# Mutating a minibinder against a LysR family regulator

The starting design was a 78-residue minibinder aimed at a LysR family transcriptional regulator from Gammaproteobacteria, possibly just one of its domains.

Target sequence: MPRGWVWDDTRTFLAVARHGTLSVAAAELHLGIATLSRRIERLEQALKLPLFVRQQSGYQLTEEGLG

Starting binder sequence: SSPVGTVFPVAVHFFTSNFGEGNPELLRDLEEAKKAKTDDERIASIASIVKKHGLLNEKSKEIIDLMIDLKEKLRAAQ

Computed backbone of the complex, before any changes:
């Protein structure tokens, strides 16, 4: 991907980490939830690191991601 | 084991991918930053790299601010 896509994935991650829910992050970024999820998965694959765990209350940072 | 510890590799990836090509000094600094063992060290290393390499902008500020916020939330919870 071009370097612009790296920022797209990074800002998506930052929004989800800040808000804790996909719906709030999607609204802030003006994106569909499917697009958000795909960008997070792409970032996790690039880093070979799980960043979030999907739970009933939304996305939570993983214990690996928490340290 | 911290939220900063999760944001940090994302930050390193961002800087490597956007500014690393043709910038071996930046790449070396980013690799050295990965040796950080505390959240304070992680934040300080990213802030120092951004300043040294002239990379301060809205994007780098957002990344640094999130790490600081997450560190303070963890401190307040303890």
């Amino acid at each position: 991907m071009p370097r612009g896509w790296v920022w797209d994935d990074t800002r998506t991650f930052l929004a989800v980490a800040r808000h804790g829910t996909l719906s709030v992050a999607a609204a802030e970024l003006h994106l569909g939830i499917a697009t958000l999820s795909r960008r997070i998965e792409r970032l996790e694959q690039a880093l070979k690191l799980p960043l979030f765990v999907r739970q009933q209350s939304g996305y939570q940072l993983t214990e690996e991601g928490l340290g | 084991s911290s939220p900063v510890g999760t944001v940090f590799p994302v930050a390193v990836h961002f800087f490597t991918s956007n500014f690393g090509e043709g910038n071996p000094e930046l790449l070396r600094d980013l690799e050295e930053a990965k040796k950080a063992k505390t959240d304070d060290e992680r934040i300080a290393s990213i802030a120092s790299i951004v300043k040294k390499h002239g990379l301060l902008n809205e994007k780098s500020k957002e990344i640094i601010d999130l790490m600081i916020d997450l560190k303070e939330k963890l401190r307040a919870a303890q």

All structures and effects here came from prediction, and real binding may differ.

The binder's first helix lay across a hydrophobic target surface that included Trp7, Phe13, Leu43, Leu47, Leu51 and Leu61. Its fourth helix touched the target's Trp7, Thr10, Leu14 and Arg18. Salt bridges joined binder Glu21 to target Arg3 and binder Glu62 to target Arg18. Each design mutated the template, meaning the best binder so far.

## Design 1: isoleucines in place of His13 and Lys59

With isoleucines in place of His13 and Lys59, predicted binding was essentially unchanged. Ile13, in the first helix, still touched target Leu47, while Ile59, in the fourth, reached beyond target Trp7 to Thr10 and Arg11. The pose shifted, trading contacts elsewhere. Neither mutation was kept.

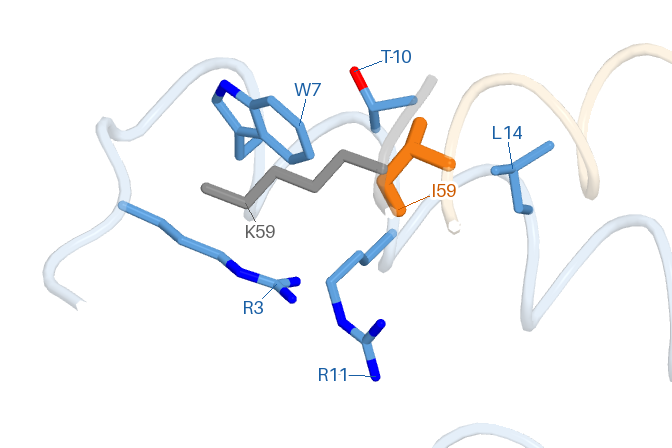
Isoleucine (orange) in place of Lys59 (gray), near target Trp7, Thr10 and Arg11 (blue). Throughout, dashed lines are the polar contacts of just the one model drawn; the text follows the consensus of the predictions, so the two can differ.

## Design 2: lysine in place of Arg28

Lysine in place of Arg28 left predicted affinity about level. Neither positively charged residue made lasting target contact from this second-helix position, and the template stood.

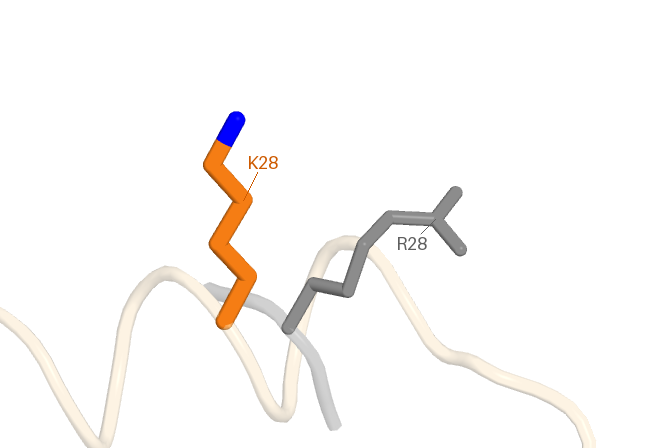
Lysine in place of Arg28, with no target residue close enough to draw.

## Design 3: isoleucine in place of Val7, methionine in place of Leu66

Predicted binding was weaker with isoleucine in place of Val7 and methionine in place of Leu66. Val7 had rested on target Phe13, and Leu66 on target Leu14 and Arg18. No reliable pose emerged, and the loss could not be assigned to either mutation.

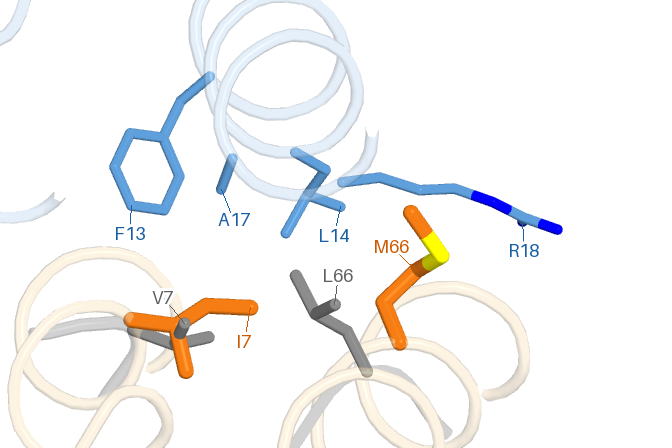
Methionine in place of Leu66 and isoleucine in place of Val7, near target Phe13, Leu14 and Arg18.

## Design 4: lysine in place of Thr6

Lysine in place of Thr6 lowered predicted affinity. The first-helix threonine had nestled against target Phe13, Leu51 and Leu61, whereas lysine only grazed that region. A long, charged side chain probably suited this hydrophobic patch poorly.

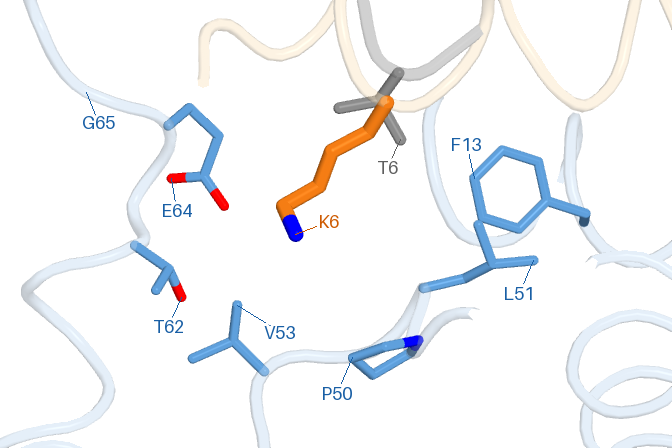
Lysine in place of Thr6, near target Phe13, Pro50, Leu51 and Thr62.

## Design 5: aspartate in place of Glu62

Aspartate in place of Glu62 made predicted binding much stronger. It preserved the contact with target Leu14 and the salt bridge to Arg18, adding a backbone hydrogen bond to that arginine. Binder Asp69 also paired with Arg18, and binder Thr6 hydrogen-bonded to the target's Glu64 backbone. The shorter acid may have let the fourth helix settle closer. This became the template.

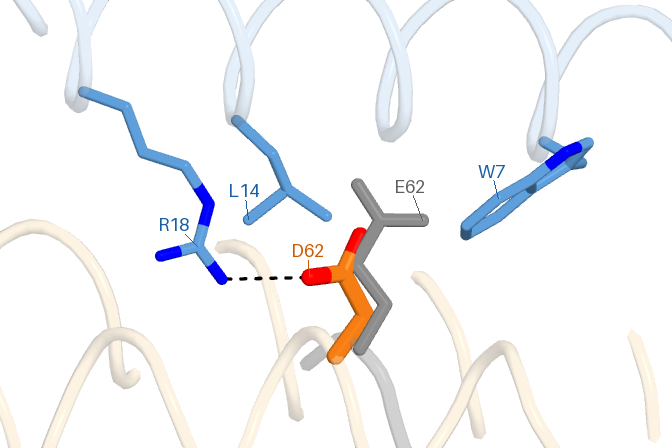
Aspartate in place of Glu62, near target Leu14 and Arg18.

## Design 6: methionine in place of Leu70

Predicted affinity fell with methionine in place of Leu70. Leucine had packed against target Leu61, but the more flexible methionine only brushed it and Ala17. The new bonds from binder Thr6 and Asp69 also disappeared, suggesting a looser fit.

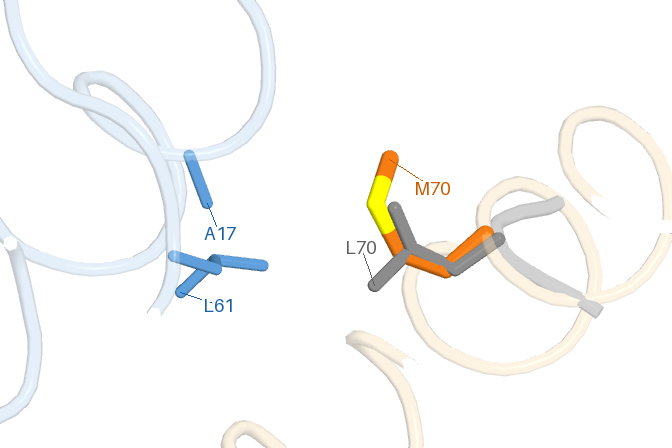
Methionine in place of Leu70, near target Ala17 and Leu61.

## Design 7: glutamine in place of Leu66

With glutamine in place of Leu66, predicted binding was far weaker. The complex could not be modelled with confidence. Leucine had covered target Leu14 and Arg18, and since the design containing methionine also suffered, its branched shape may have mattered alongside its hydrophobicity.

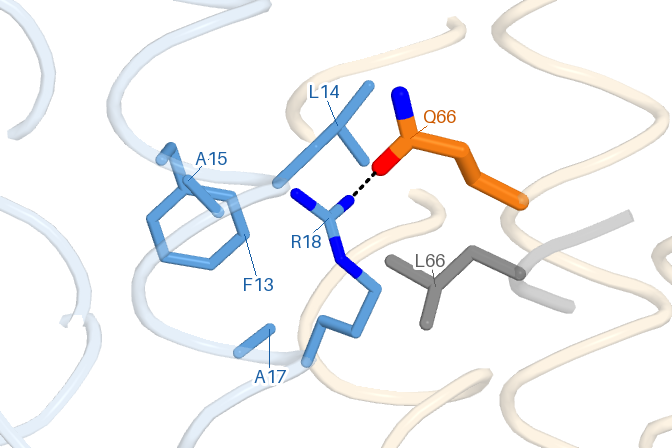
Glutamine in place of Leu66, near target Leu14 and Arg18.

## Design 8: arginine in place of Val10, aspartate in place of Glu21

Arginine in place of Val10, with aspartate in place of Glu21, sharply reduced predicted affinity. Val10 had sat among target Phe13, Leu43 and Leu51, while Glu21 had reached target Arg3 from a loop. Burying a large charged group was a plausible cause, but the pose was uncertain and the mutations came together.

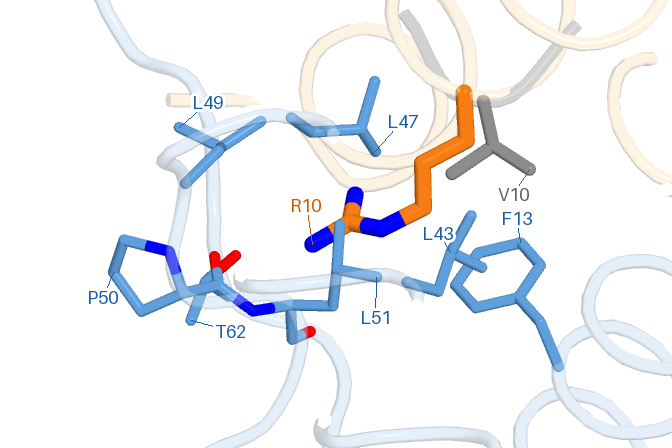
Arginine in place of Val10, overlaid on the template's pose near target Phe13, Leu43 and Leu51.

## Design 9: leucine in place of Val10

Predicted binding was much weaker with leucine in place of Val10. Again no dependable pose emerged. Because leucine is also hydrophobic, the space between target Phe13, Leu43 and Leu51 seemed too tight for side chains larger than valine.

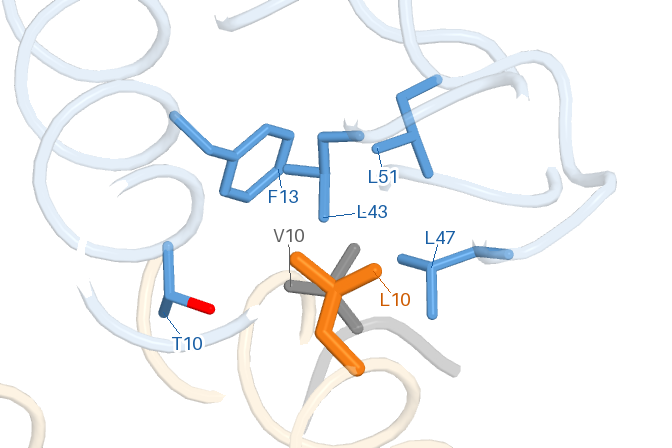
Leucine in place of Val10, near target Phe13, Leu43 and Leu51.

## Design 10: isoleucine in place of Lys59

Predicted affinity rose greatly with isoleucine in place of Lys59. Lysine had touched only target Trp7; isoleucine also met Thr10, Arg11 and Leu14, probably filling this patch better while removing a positive charge near Arg11. Binder Asn18, Phe19 and Asn57 gathered around Trp7, although the Asp69 salt bridge lapsed. This became the template. In design 1, the accompanying Ile13 or the absence of Asp62 may have masked the benefit.

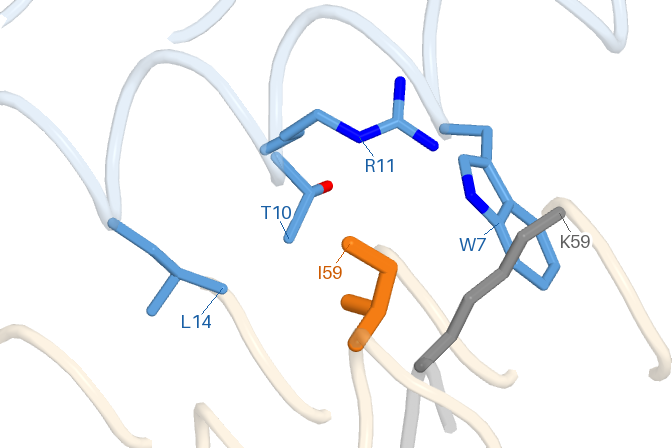
Isoleucine in place of Lys59, near target Trp7, Thr10, Arg11 and Leu14.

## Design 11: isoleucine in place of Ser2, glutamate in place of Ser17

Isoleucine in place of Ser2 and glutamate in place of Ser17 made predicted binding far weaker. The binder's N-terminal loop gave up its backbone hydrogen bond with target Glu64, and Ile2 lay instead on target Phe13, Ala17 and Phe52. Glu17 still touched target Val6. The displaced loop was the likelier cause, though neither mutation was isolated.

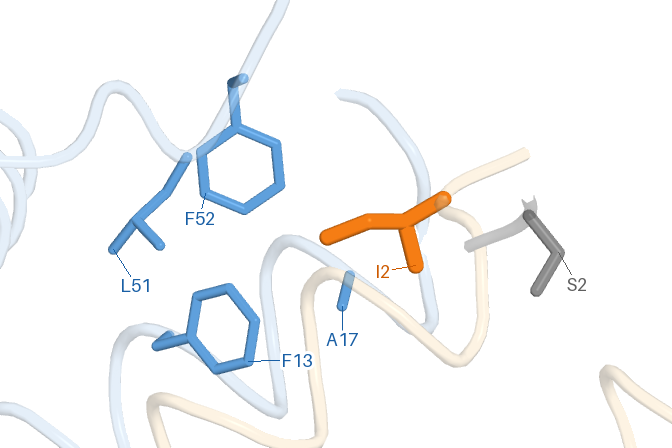
Isoleucine in place of Ser2, with the template overlaid on the new pose near target Phe13, Ala17 and Phe52.

## Design 12: lysines in place of Pro3 and Arg28

With lysines in place of Pro3 and Arg28, predicted binding was stronger. Lys3 retained proline's contact with target Leu61 but not Glu63, and Lys28 stayed clear of the target. Binder Ser1 gained contact with target Glu64 and a backbone hydrogen bond with Gly65. Removing the rigid proline may have freed the terminus, since Lys28 alone had earlier made no difference. Both mutations entered the template.

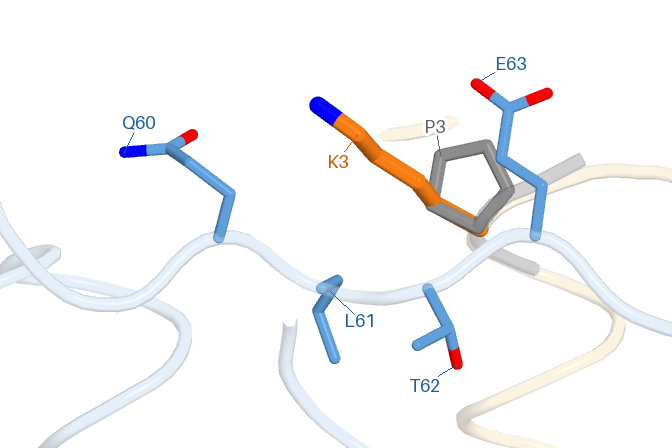
Lysine in place of Pro3, near target Leu61 and Glu63.

## Design 13: isoleucine in place of Phe14

Predicted affinity dropped steeply with isoleucine in place of Phe14. The first-helix ring had touched target Trp7 and Thr10, whereas isoleucine reached only Thr10. Binder Asn57 also left Trp7, suggesting that the ring had supported the packing around it.

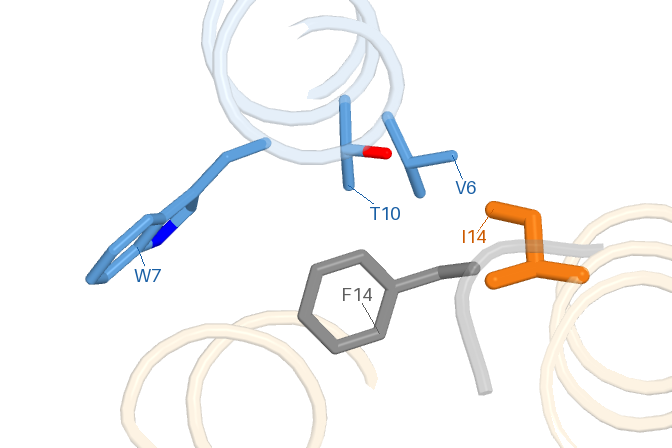
Isoleucine in place of Phe14, near target Trp7 and Thr10.

## Design 14: asparagine in place of Ser1, phenylalanine in place of Ile59

Asparagine in place of Ser1, with phenylalanine in place of Ile59, greatly weakened predicted binding. Asn1 hydrogen-bonded to the backbone of target Leu66 instead of Gly65. Phe59 lost target Thr10 and Leu14, and binder Glu58 lost its salt bridge to target Arg11. The ring may have fitted poorly, but either mutation could have contributed.

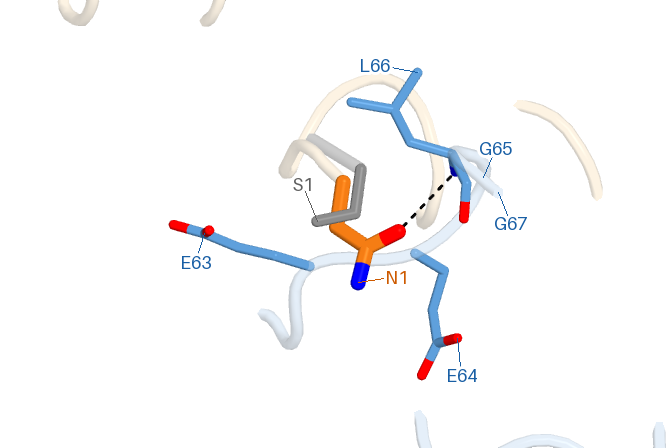
Asparagine in place of Ser1, near target Glu63, Glu64, Gly65 and Leu66.

## Design 15: isoleucine in place of Phe19

Predicted binding was weaker with isoleucine in place of Phe19. Phenylalanine had reached target Trp7 from the end of the first helix; isoleucine, shorter and not aromatic, made no lasting target contact.

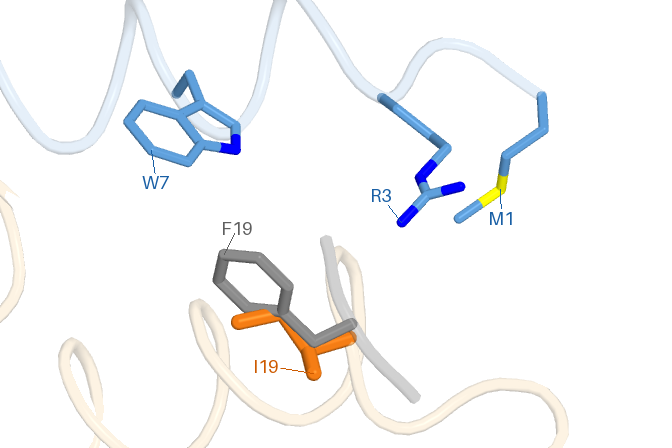
Isoleucine in place of Phe19, near target Arg3 and Trp7.

## Design 16: tryptophan in place of Ser2

Tryptophan in place of Ser2 caused a large fall in predicted affinity. It settled on target Ala17 and Leu61, while the binder's backbone hydrogen bonds with target Glu64 and Gly65 vanished. Like isoleucine, it apparently drew the terminus away from that loop.

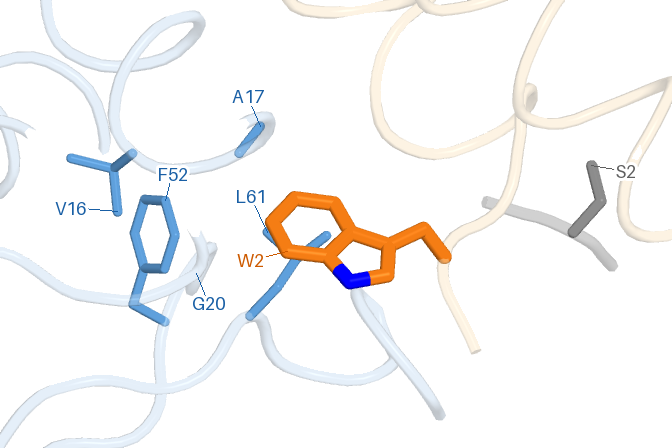
Tryptophan in place of Ser2, with the template overlaid on the new pose near target Ala17 and Leu61.

## Design 17: alanine in place of Pro9, serine in place of Asp65

Predicted affinity held steady with alanine in place of Pro9 and serine in place of Asp65. Alanine loosened the contact with target Leu49, and serine gave up a faint one with target Arg18. Both positions seemed peripheral, and the template was retained.

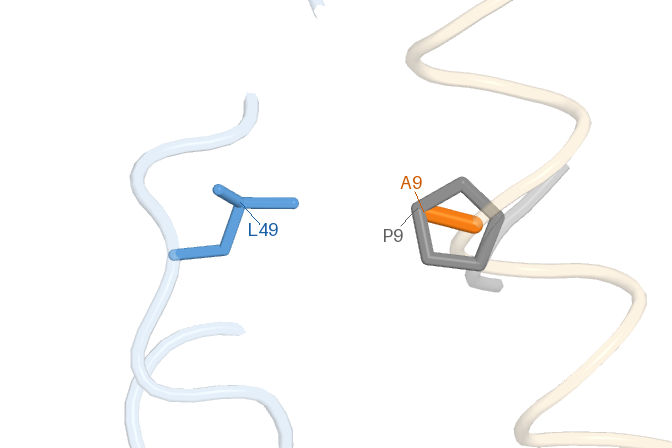
Alanine in place of Pro9, near target Leu49.

## Design 18: valine in place of Phe14

Valine in place of Phe14 weakened predicted binding. It still touched target Trp7 and Thr10, but binder Asn57 again left Trp7. Both branched replacements probably lacked the ring's broad surface; the contacts did not fully explain why valine cost less.

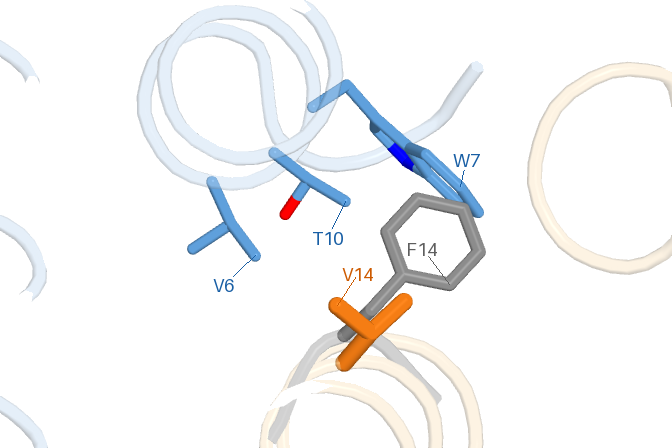
Valine in place of Phe14, near target Trp7 and Thr10.

## What this target wants from a binder

Design 12 was the best overall, carrying Lys3, Lys28, Ile59 and Asp62. Its interface was confidently modelled, and its predicted binding was far stronger than at the start.

Final binder sequence: SSKVGTVFPVAVHFFTSNFGEGNPELLKDLEEAKKAKTDDERIASIASIVKKHGLLNEISKDIIDLMIDLKEKLRAAQ

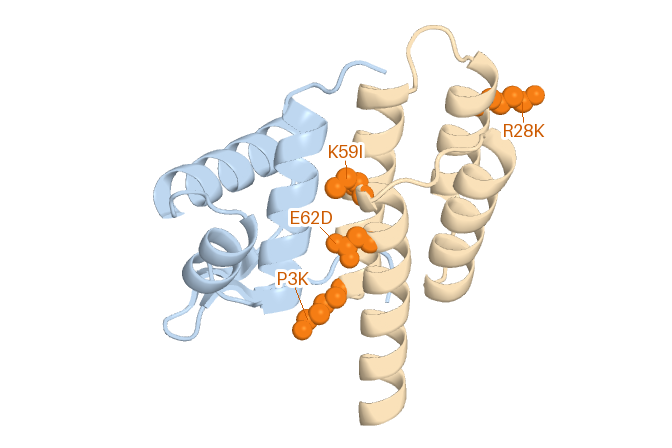
The final complex, with the target pale blue, the binder pale orange and mutated side chains as orange spheres.

The predictions favored aromatic rings at binder positions 14 and 19 and isoleucine at 59, all surrounding target Trp7. They favored a short acid at 62 and leucine at 66 against target Arg18, with another leucine at 70 on target Leu61. Compact Thr6 and Val10 suited the patch around target Phe13 and Leu51, and a small Ser2 allowed backbone pairing with the target's Glu64 loop.

They argued against larger or charged side chains at binder positions 6 and 10, bulky hydrophobic ones at 2, flexible substitutes for the two leucines, and loss of either aromatic ring.